The target is an Arm DNA-binding domain-containing protein from Neisseriales: MPLTKLEVDKAKPKDDGKIAKIADGLGLSLWVMPNGAKYWRFKYRWAEKEKSLALGVYPEVSLKAARTKRDEARRILSSGTDPSLQRQNDKLARKMAEKKQL

The starting design is a 78-residue minibinder: SRRERVKARIIRRAGRIVRILGELLEEGVESGEDEEELDRIADRYNELVDAADKLDDVPERLEELLERAEELLERVRQ

Co-folded model of the target and the binder:
């Protein structure tokens, strides 16, 4: 079942010291670390392999924002491009633009 | 003994996780394959916590490795 904002706000670490993985759907999950930190993860398949993409940290990235990022990654994937590769390319482009500004 | 061999195996698995996380932290998590390895390591970490919980007497070395693994998992995500 999809998460609600309240469920994300109230999500607690497992009491046994384990990482909790809570699915929202369509590959998006919230990870709750033993210390309570909350991370958005997107899991997908590419070329018969499982891959993952970090989508940010709650609450800096809201549930709505995480879903938007998941949906964008899914669109990239359906168009035949690996969203992880596109992120790497975007990161390199930003680094090159920063060097040009210097 | 069988019990000592089980403890030794769990310690080796925990040590491998700490080593891999240290390498990921130093080099950076850049590819989707790196991110998936991190996801798998999180699963292995949970399995080792379960395995440690089943021991009557948890070796101090194992406790140290699991604490280190948790710390590294936090740092690598940043």
């Amino acid at each position: 079942m999809p998460l609600t904002k309240l469920e994300v706000d109230k999500a607690k670490p497992k009491d046994d010291g384990k990482i909790a993985k809570i699915a929202d759907g369509l590959g998006l999950s919230l990870w709750v670390m033993p210390n309570g930190a909350k991370y958005w993860r997107f899991k997908y398949r590419w070329a018969e392999k499982e891959k993952s993409l970090a989508l940010g940290v709650y609450p800096e990235v809201s549930l709505k924002a995480a879903r938007t990022k998941r949906d964008e990654a899914r669109r990239i994937l359906s168009s035949g491009t690996d969203p992880s590769l596109q992120r790497q390319n975007d990161k390199l482009a930003r680094k090159m633009a920063e060097k040009k500004q210097l | 003994s069988r019990r000592e061999r089980v403890k030794a195996r769990i310690i080796r698995r925990a040590g491998r996780i700490v080593r891999i996380l240290g390498e990921l932290l130093e080099e950076g998590v850049e590819s989707g394959e790196d991110e998936e390895e991190l996801d798998r390591i999180a699963d292995r970490y949970n399995e080792l916590v379960d395995a440690a919980d089943k021991l009557d007497d948890v070796p101090e070395r194992l406790e140290e490795l699991l604490e280190r693994a948790e710390e590294l998992l936090e740092r690598v995500r940043q």

The site centers on target strands carrying W31, M33, Y39, R41 and S52, flanked by the D16–I19 loop and a helix bearing R87, Q88 and K91. All structures and outcomes here are computed, so read every effect on binding as a prediction. Each step changes the incumbent, the best design so far.

## Step 1: E70D+R77Y

In binder helix 3, E70 rests on target P34, and R77 on target W31 and Y39. What would you expect from E70D+R77Y?

Expect much stronger predicted binding; this becomes the incumbent. D70 still meets P34, while Y77 covers target W31, M33, Y39 and R41. An aromatic ring plausibly suits this largely nonpolar patch and spares R41 a positive neighbor, though neither change is tested alone.

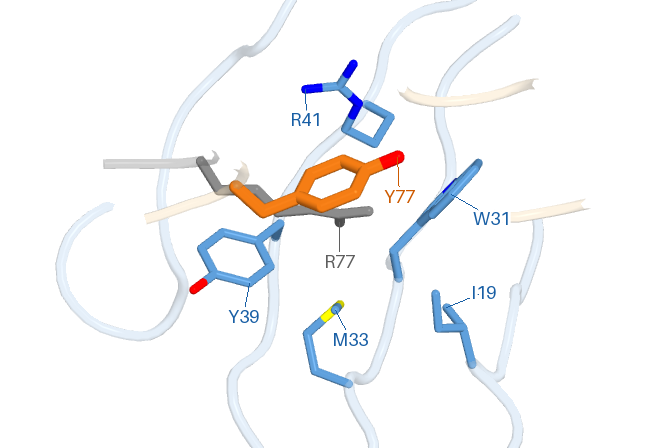
R77Y beside target W31, M33, Y39 and R41, with the old side chain gray, the new one orange and target residues blue. Only one of the repeated predictions is pictured each time, with dashes for its possible hydrogen bonds; a bond that most other predictions lack is treated as absent in the text.

## Step 2: L25F

Binder L25, in helix 1, has no consistent contact with the target at this stage. Is L25F an upgrade or a downgrade?

A predicted downgrade. F25 finds no lasting partner either, and the salt bridge from binder E33 to target K51 disappears. The bulkier ring may disturb the binder's own packing.

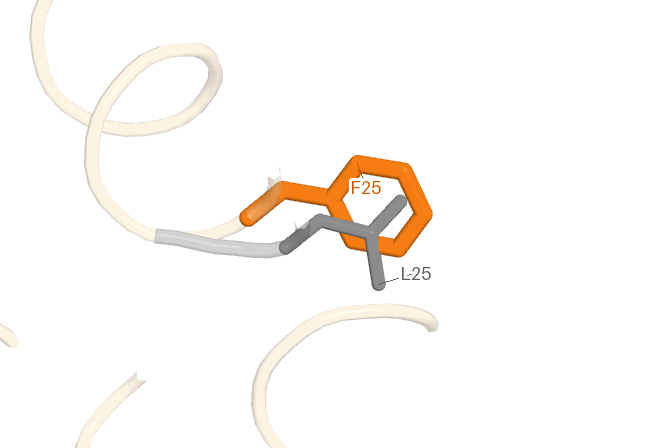
L25F, with no target residue near enough to draw.

## Step 3: G32D

Binder G32, in helix 2, grazes target K51, S52 and S84. Is the G32D variant a weaker or stronger partner?

Much weaker, the prediction suggests. No reliable binding arrangement emerges. Glycine may fit a close approach that leaves no room for a charged side chain.

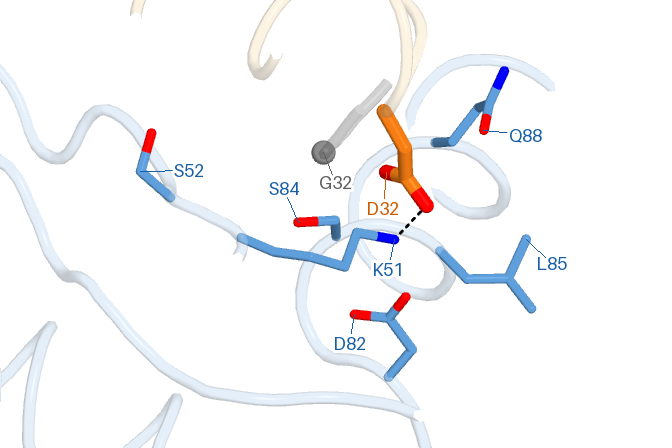
G32D near target K51, S52, D82 and S84.

## Step 4: G32D+E35N

Near G32 in helix 2, binder E35 makes a salt bridge and a backbone hydrogen bond with target R41 and leans on target S52. What is your call on G32D+E35N: keep, cut or indifferent?

Cut; predicted binding worsens sharply, and the binder's placement is again uncertain. Asparagine gives up the charge that pairs with R41, but G32D alone does comparable damage, so E35N cannot be judged separately.

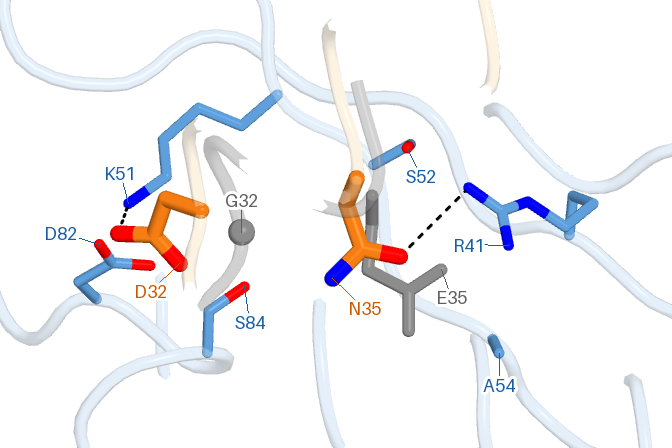
G32D+E35N near target R41, K51, S52 and S84.

## Step 5: V49M

Binder V49, in helix 2, sits against target K18. How would you rate V49M?

Very harmful, by prediction. The complex has no dependable arrangement from which to read contacts. Perhaps the long methionine fits this loop less well than compact valine.

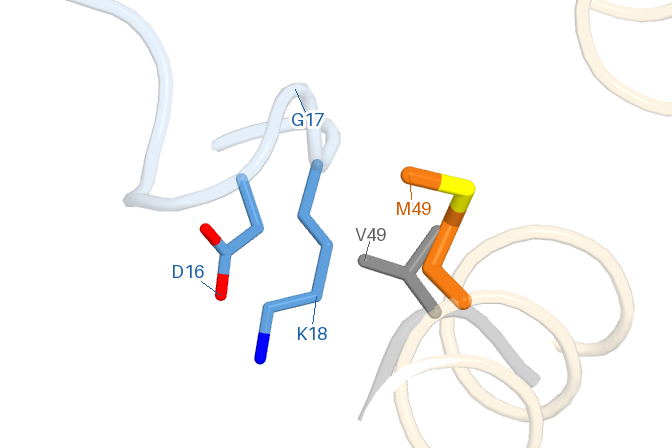
V49M beside target D16, G17 and K18.

## Step 6: E30M

Binder E30, in the loop before helix 2, forms a salt bridge with target K91. What should E30M do to binding?

Expect stronger binding in the model; this is the new incumbent, carrying E70D+R77Y along. M30 only brushes target S84 and Q88, but the binder shifts. Its V18 and L21 now reach target M33, and its E36 no longer crowds the like-charged target E50. The gain probably comes from this repositioning more than from methionine's own contacts.

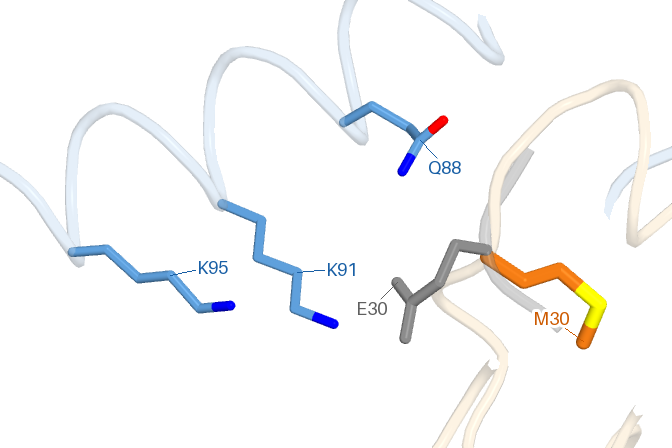
E30M near target Q88, K91 and K95.

## Step 7: L25I+E26P

In helix 1, binder L25 now lies on target W31, Y39 and R41, and binder E26 on target V57. Is L25I+E26P an upgrade or a downgrade?

A downgrade, as computed. I25 loses R41, while P26 keeps V57 and adds Y39. Proline may distort the helix and isoleucine may fit less well, but their effects are not separated.

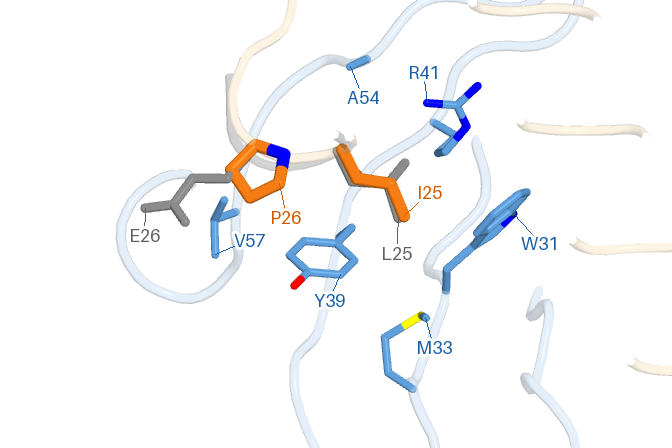
L25I+E26P facing target W31, Y39, R41 and V57.

## Step 8: E36S+D39K

In helix 2, binder E36 forms a salt bridge with target K49. Binder D39 forms one with target R41 and hydrogen-bonds to target S52. Does E36S+D39K make a weaker or stronger partner?

Weaker, the model indicates. The binder moves, and neither new residue holds a contact. Removing acids and adding a lysine probably mismatches this positively charged surface.

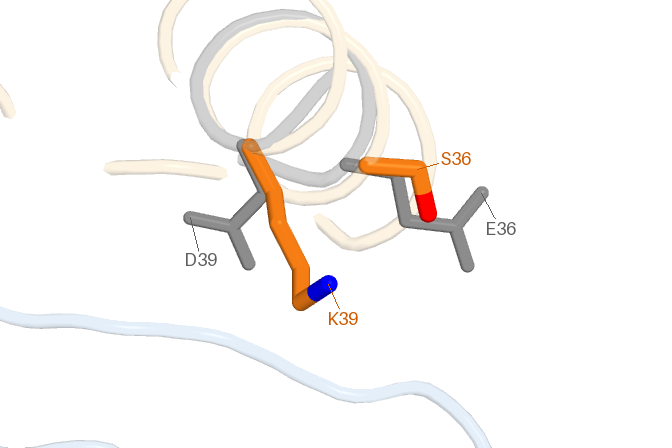
E36S+D39K with the old binder overlaid on the new pose and no target residue close enough to show.

## Step 9: L38N

Binder L38, in helix 2, presses against target W31. Keep, cut or indifferent on L38N?

Cut; computed binding falls steeply. N38 leaves W31 and only skims target R41, while binder L21 loses target M33. A small polar amide is probably a poor substitute for leucine against tryptophan's ring.

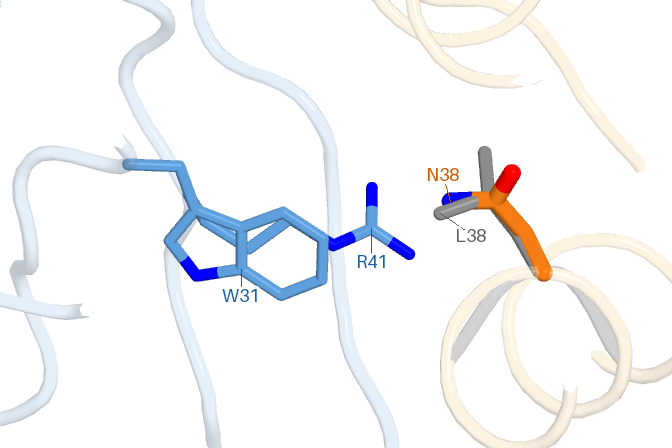
L38N beside target W31 and R41.

## Step 10: E35V+V49I

Binder E35 still pairs with target R41, and binder V49 touches target G17 and K18. How do you rate E35V+V49I?

Harmful, the prediction says. The binder shifts, V35 settles against target E50, K51 and S52, and I49 retains only K18. Binder E35 and D39's salt bridges to R41 are gone, a plausible cost, though I49 may contribute.

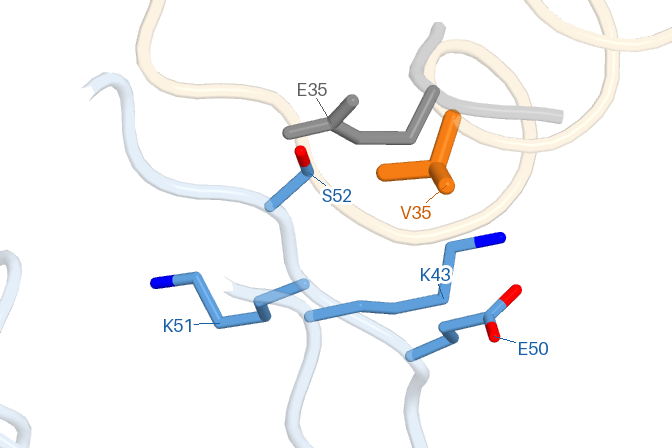
E35V near target K43, E50, K51 and S52, with the old binder overlaid on the new pose.

## Step 11: E26D

Binder E26 rests against target V57. What would you expect from E26D?

Expect roughly unchanged predicted binding, so the incumbent stays. D26 still reaches V57, and binder G22 gains a backbone hydrogen bond to target Y39. Either acid seems long enough for this contact.

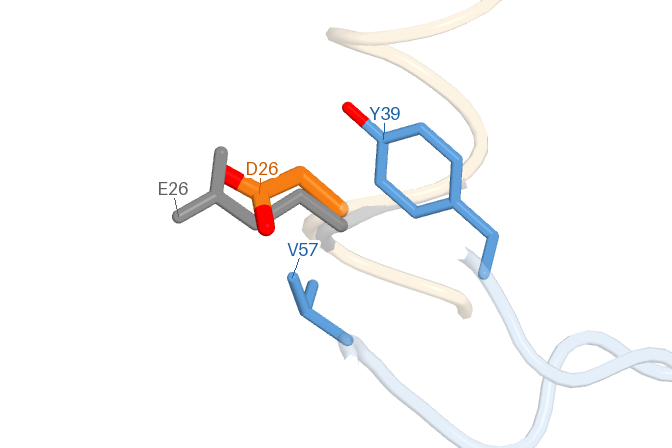
E26D near target Y39 and V57.

## Step 12: S31D+N46D

Binder S31, in the loop, has a backbone hydrogen bond with target Q88. Binder N46, in helix 2, lies against target K18 and I19 and hydrogen-bonds to the I19 backbone. Upgrade or downgrade for S31D+N46D?

A large predicted downgrade. The binder shifts and neither aspartate stays in contact. Aspartate cannot donate a hydrogen bond as asparagine's amide can, which may matter, although S31D could also be responsible.

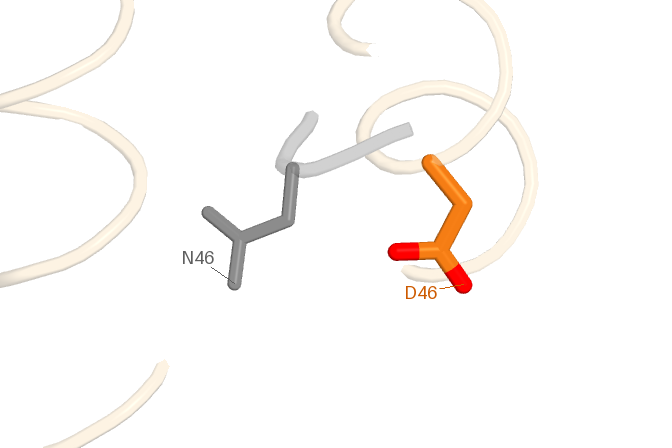
N46D with the old binder overlaid on the new pose and no target residue within drawing range.

## Step 13: A42G

Binder A42, in helix 2, touches target W31. Is the A42G variant a weaker or stronger partner?

Weaker, as modeled. G42 loses W31 and makes only marginal contact with target I19. Deleting the methyl group probably leaves a gap, and glycine may loosen the helix.

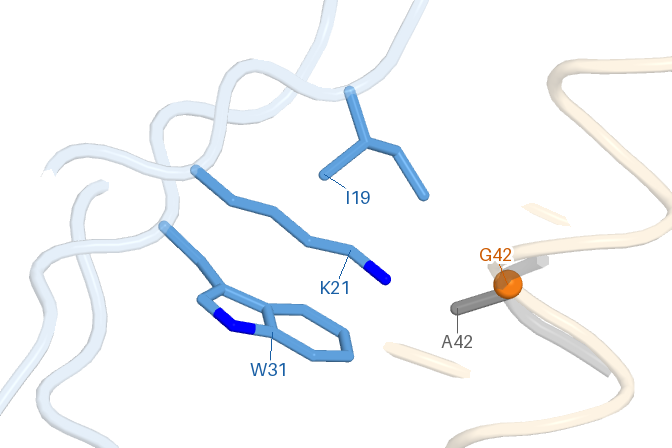
A42G beside target I19, K21 and W31.

## Step 14: G22A+E35S

Binder G22, in helix 1, just reaches target Y39, while binder E35 holds target R41. What is your call on G22A+E35S?

Cut; binding is predicted to worsen greatly. A22 grazes target M33 and Y39. S35 trades R41 for target K43, E50 and K51, and binder E36 again sits near the like-charged E50. Losing the R41 pairing is a likely cost, but the added methyl at 22 may share the blame.

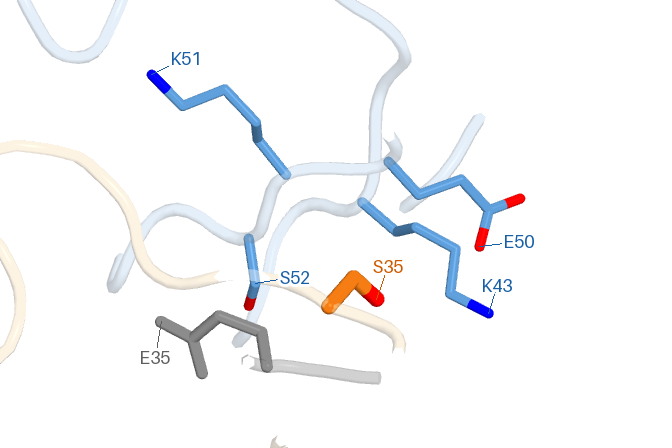
E35S near target K43, E50, K51 and S52, with the old binder superimposed on the new pose.

## Step 15: V18F+D43Q

Binder V18, in helix 1, nestles against target M33 and P34. Binder D43, in helix 2, forms a salt bridge with target K21. How would you rate V18F+D43Q?

Very harmful, according to the model. F18 keeps the same partners, but neutral Q43 holds none. The lost salt bridge or crowding by the ring could explain the drop.

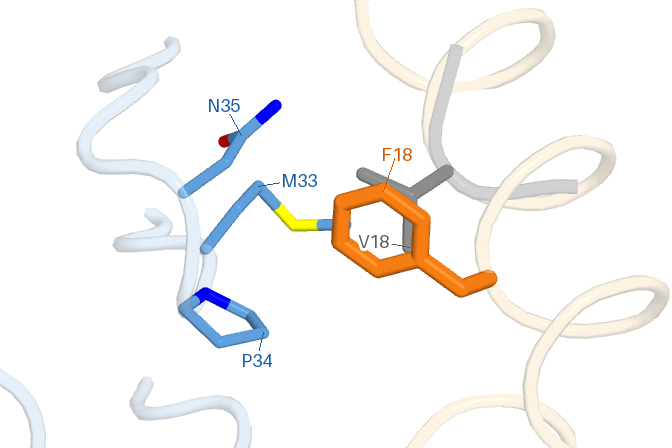
V18F beside target M33, P34 and N35.

## Step 16: E35D

Binder E35 bonds with target R41 and rests on target S52. What would you expect from E35D?

Expect much weaker predicted binding, with no trustworthy placement of the binder. The charge is preserved, so glutamate's extra length probably matters for reaching R41.

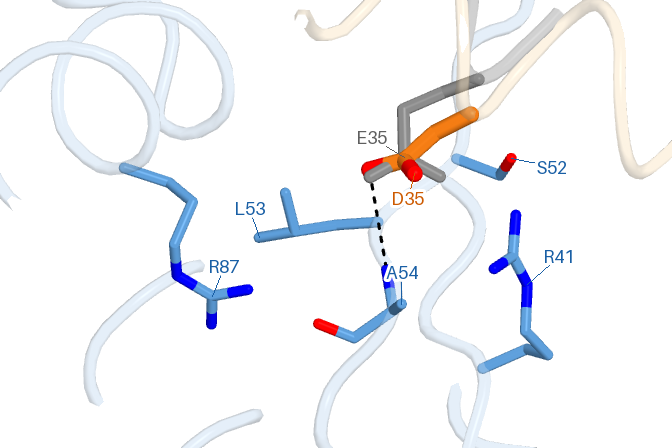
E35D near target R41, S52, A54 and R87.

## What the target wants

The best design carries E30M+E70D+R77Y and is predicted to bind far better than the start: SRRERVKARIIRRAGRIVRILGELLEEGVMSGEDEEELDRIADRYNELVDAADKLDDVPERLEELLERADELLERVYQ

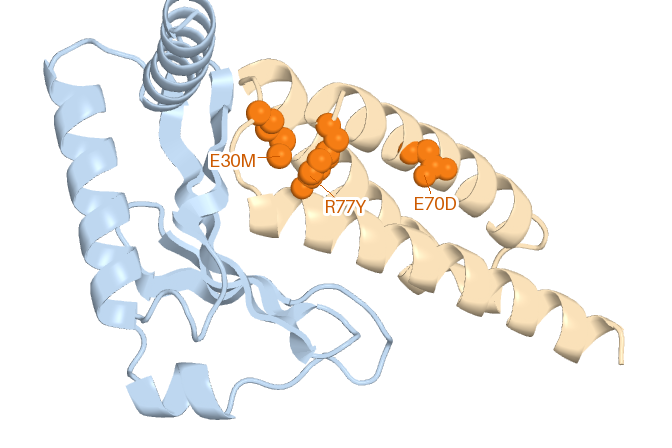
The final complex, with the target pale blue, the binder pale orange and side chains differing from the start as orange spheres.

The predictions favor nonpolar cover for target W31 and M33, supplied by binder V18, L21, L25, L38 and A42. Leucine at 38 and alanine at 42 each beat a replacement tested alone. Methionine at 30 and the D70/Y77 pair are also favored, although none of them makes a firm contact in the final arrangement.

Around that patch, the models favor binder acids facing target bases: E35 and D39 with R41, E36 with K49, D43 with K21, and D50 with K18. Position 35 appears to need glutamate specifically, whereas 26 accepts either acid. Binder Y45, N46 and compact V49 hold the target's G17–I19 loop, while binder G28, V29 and S31 meet the target helix.

The predictions argue against aspartate at binder position 32, methionine at 49 and, in the earlier arrangement, phenylalanine at 25. With less certainty, because the changes come in pairs, they also discourage proline in helix 1, removing the acids at 36, 39 and 43, and giving up the amide at 46.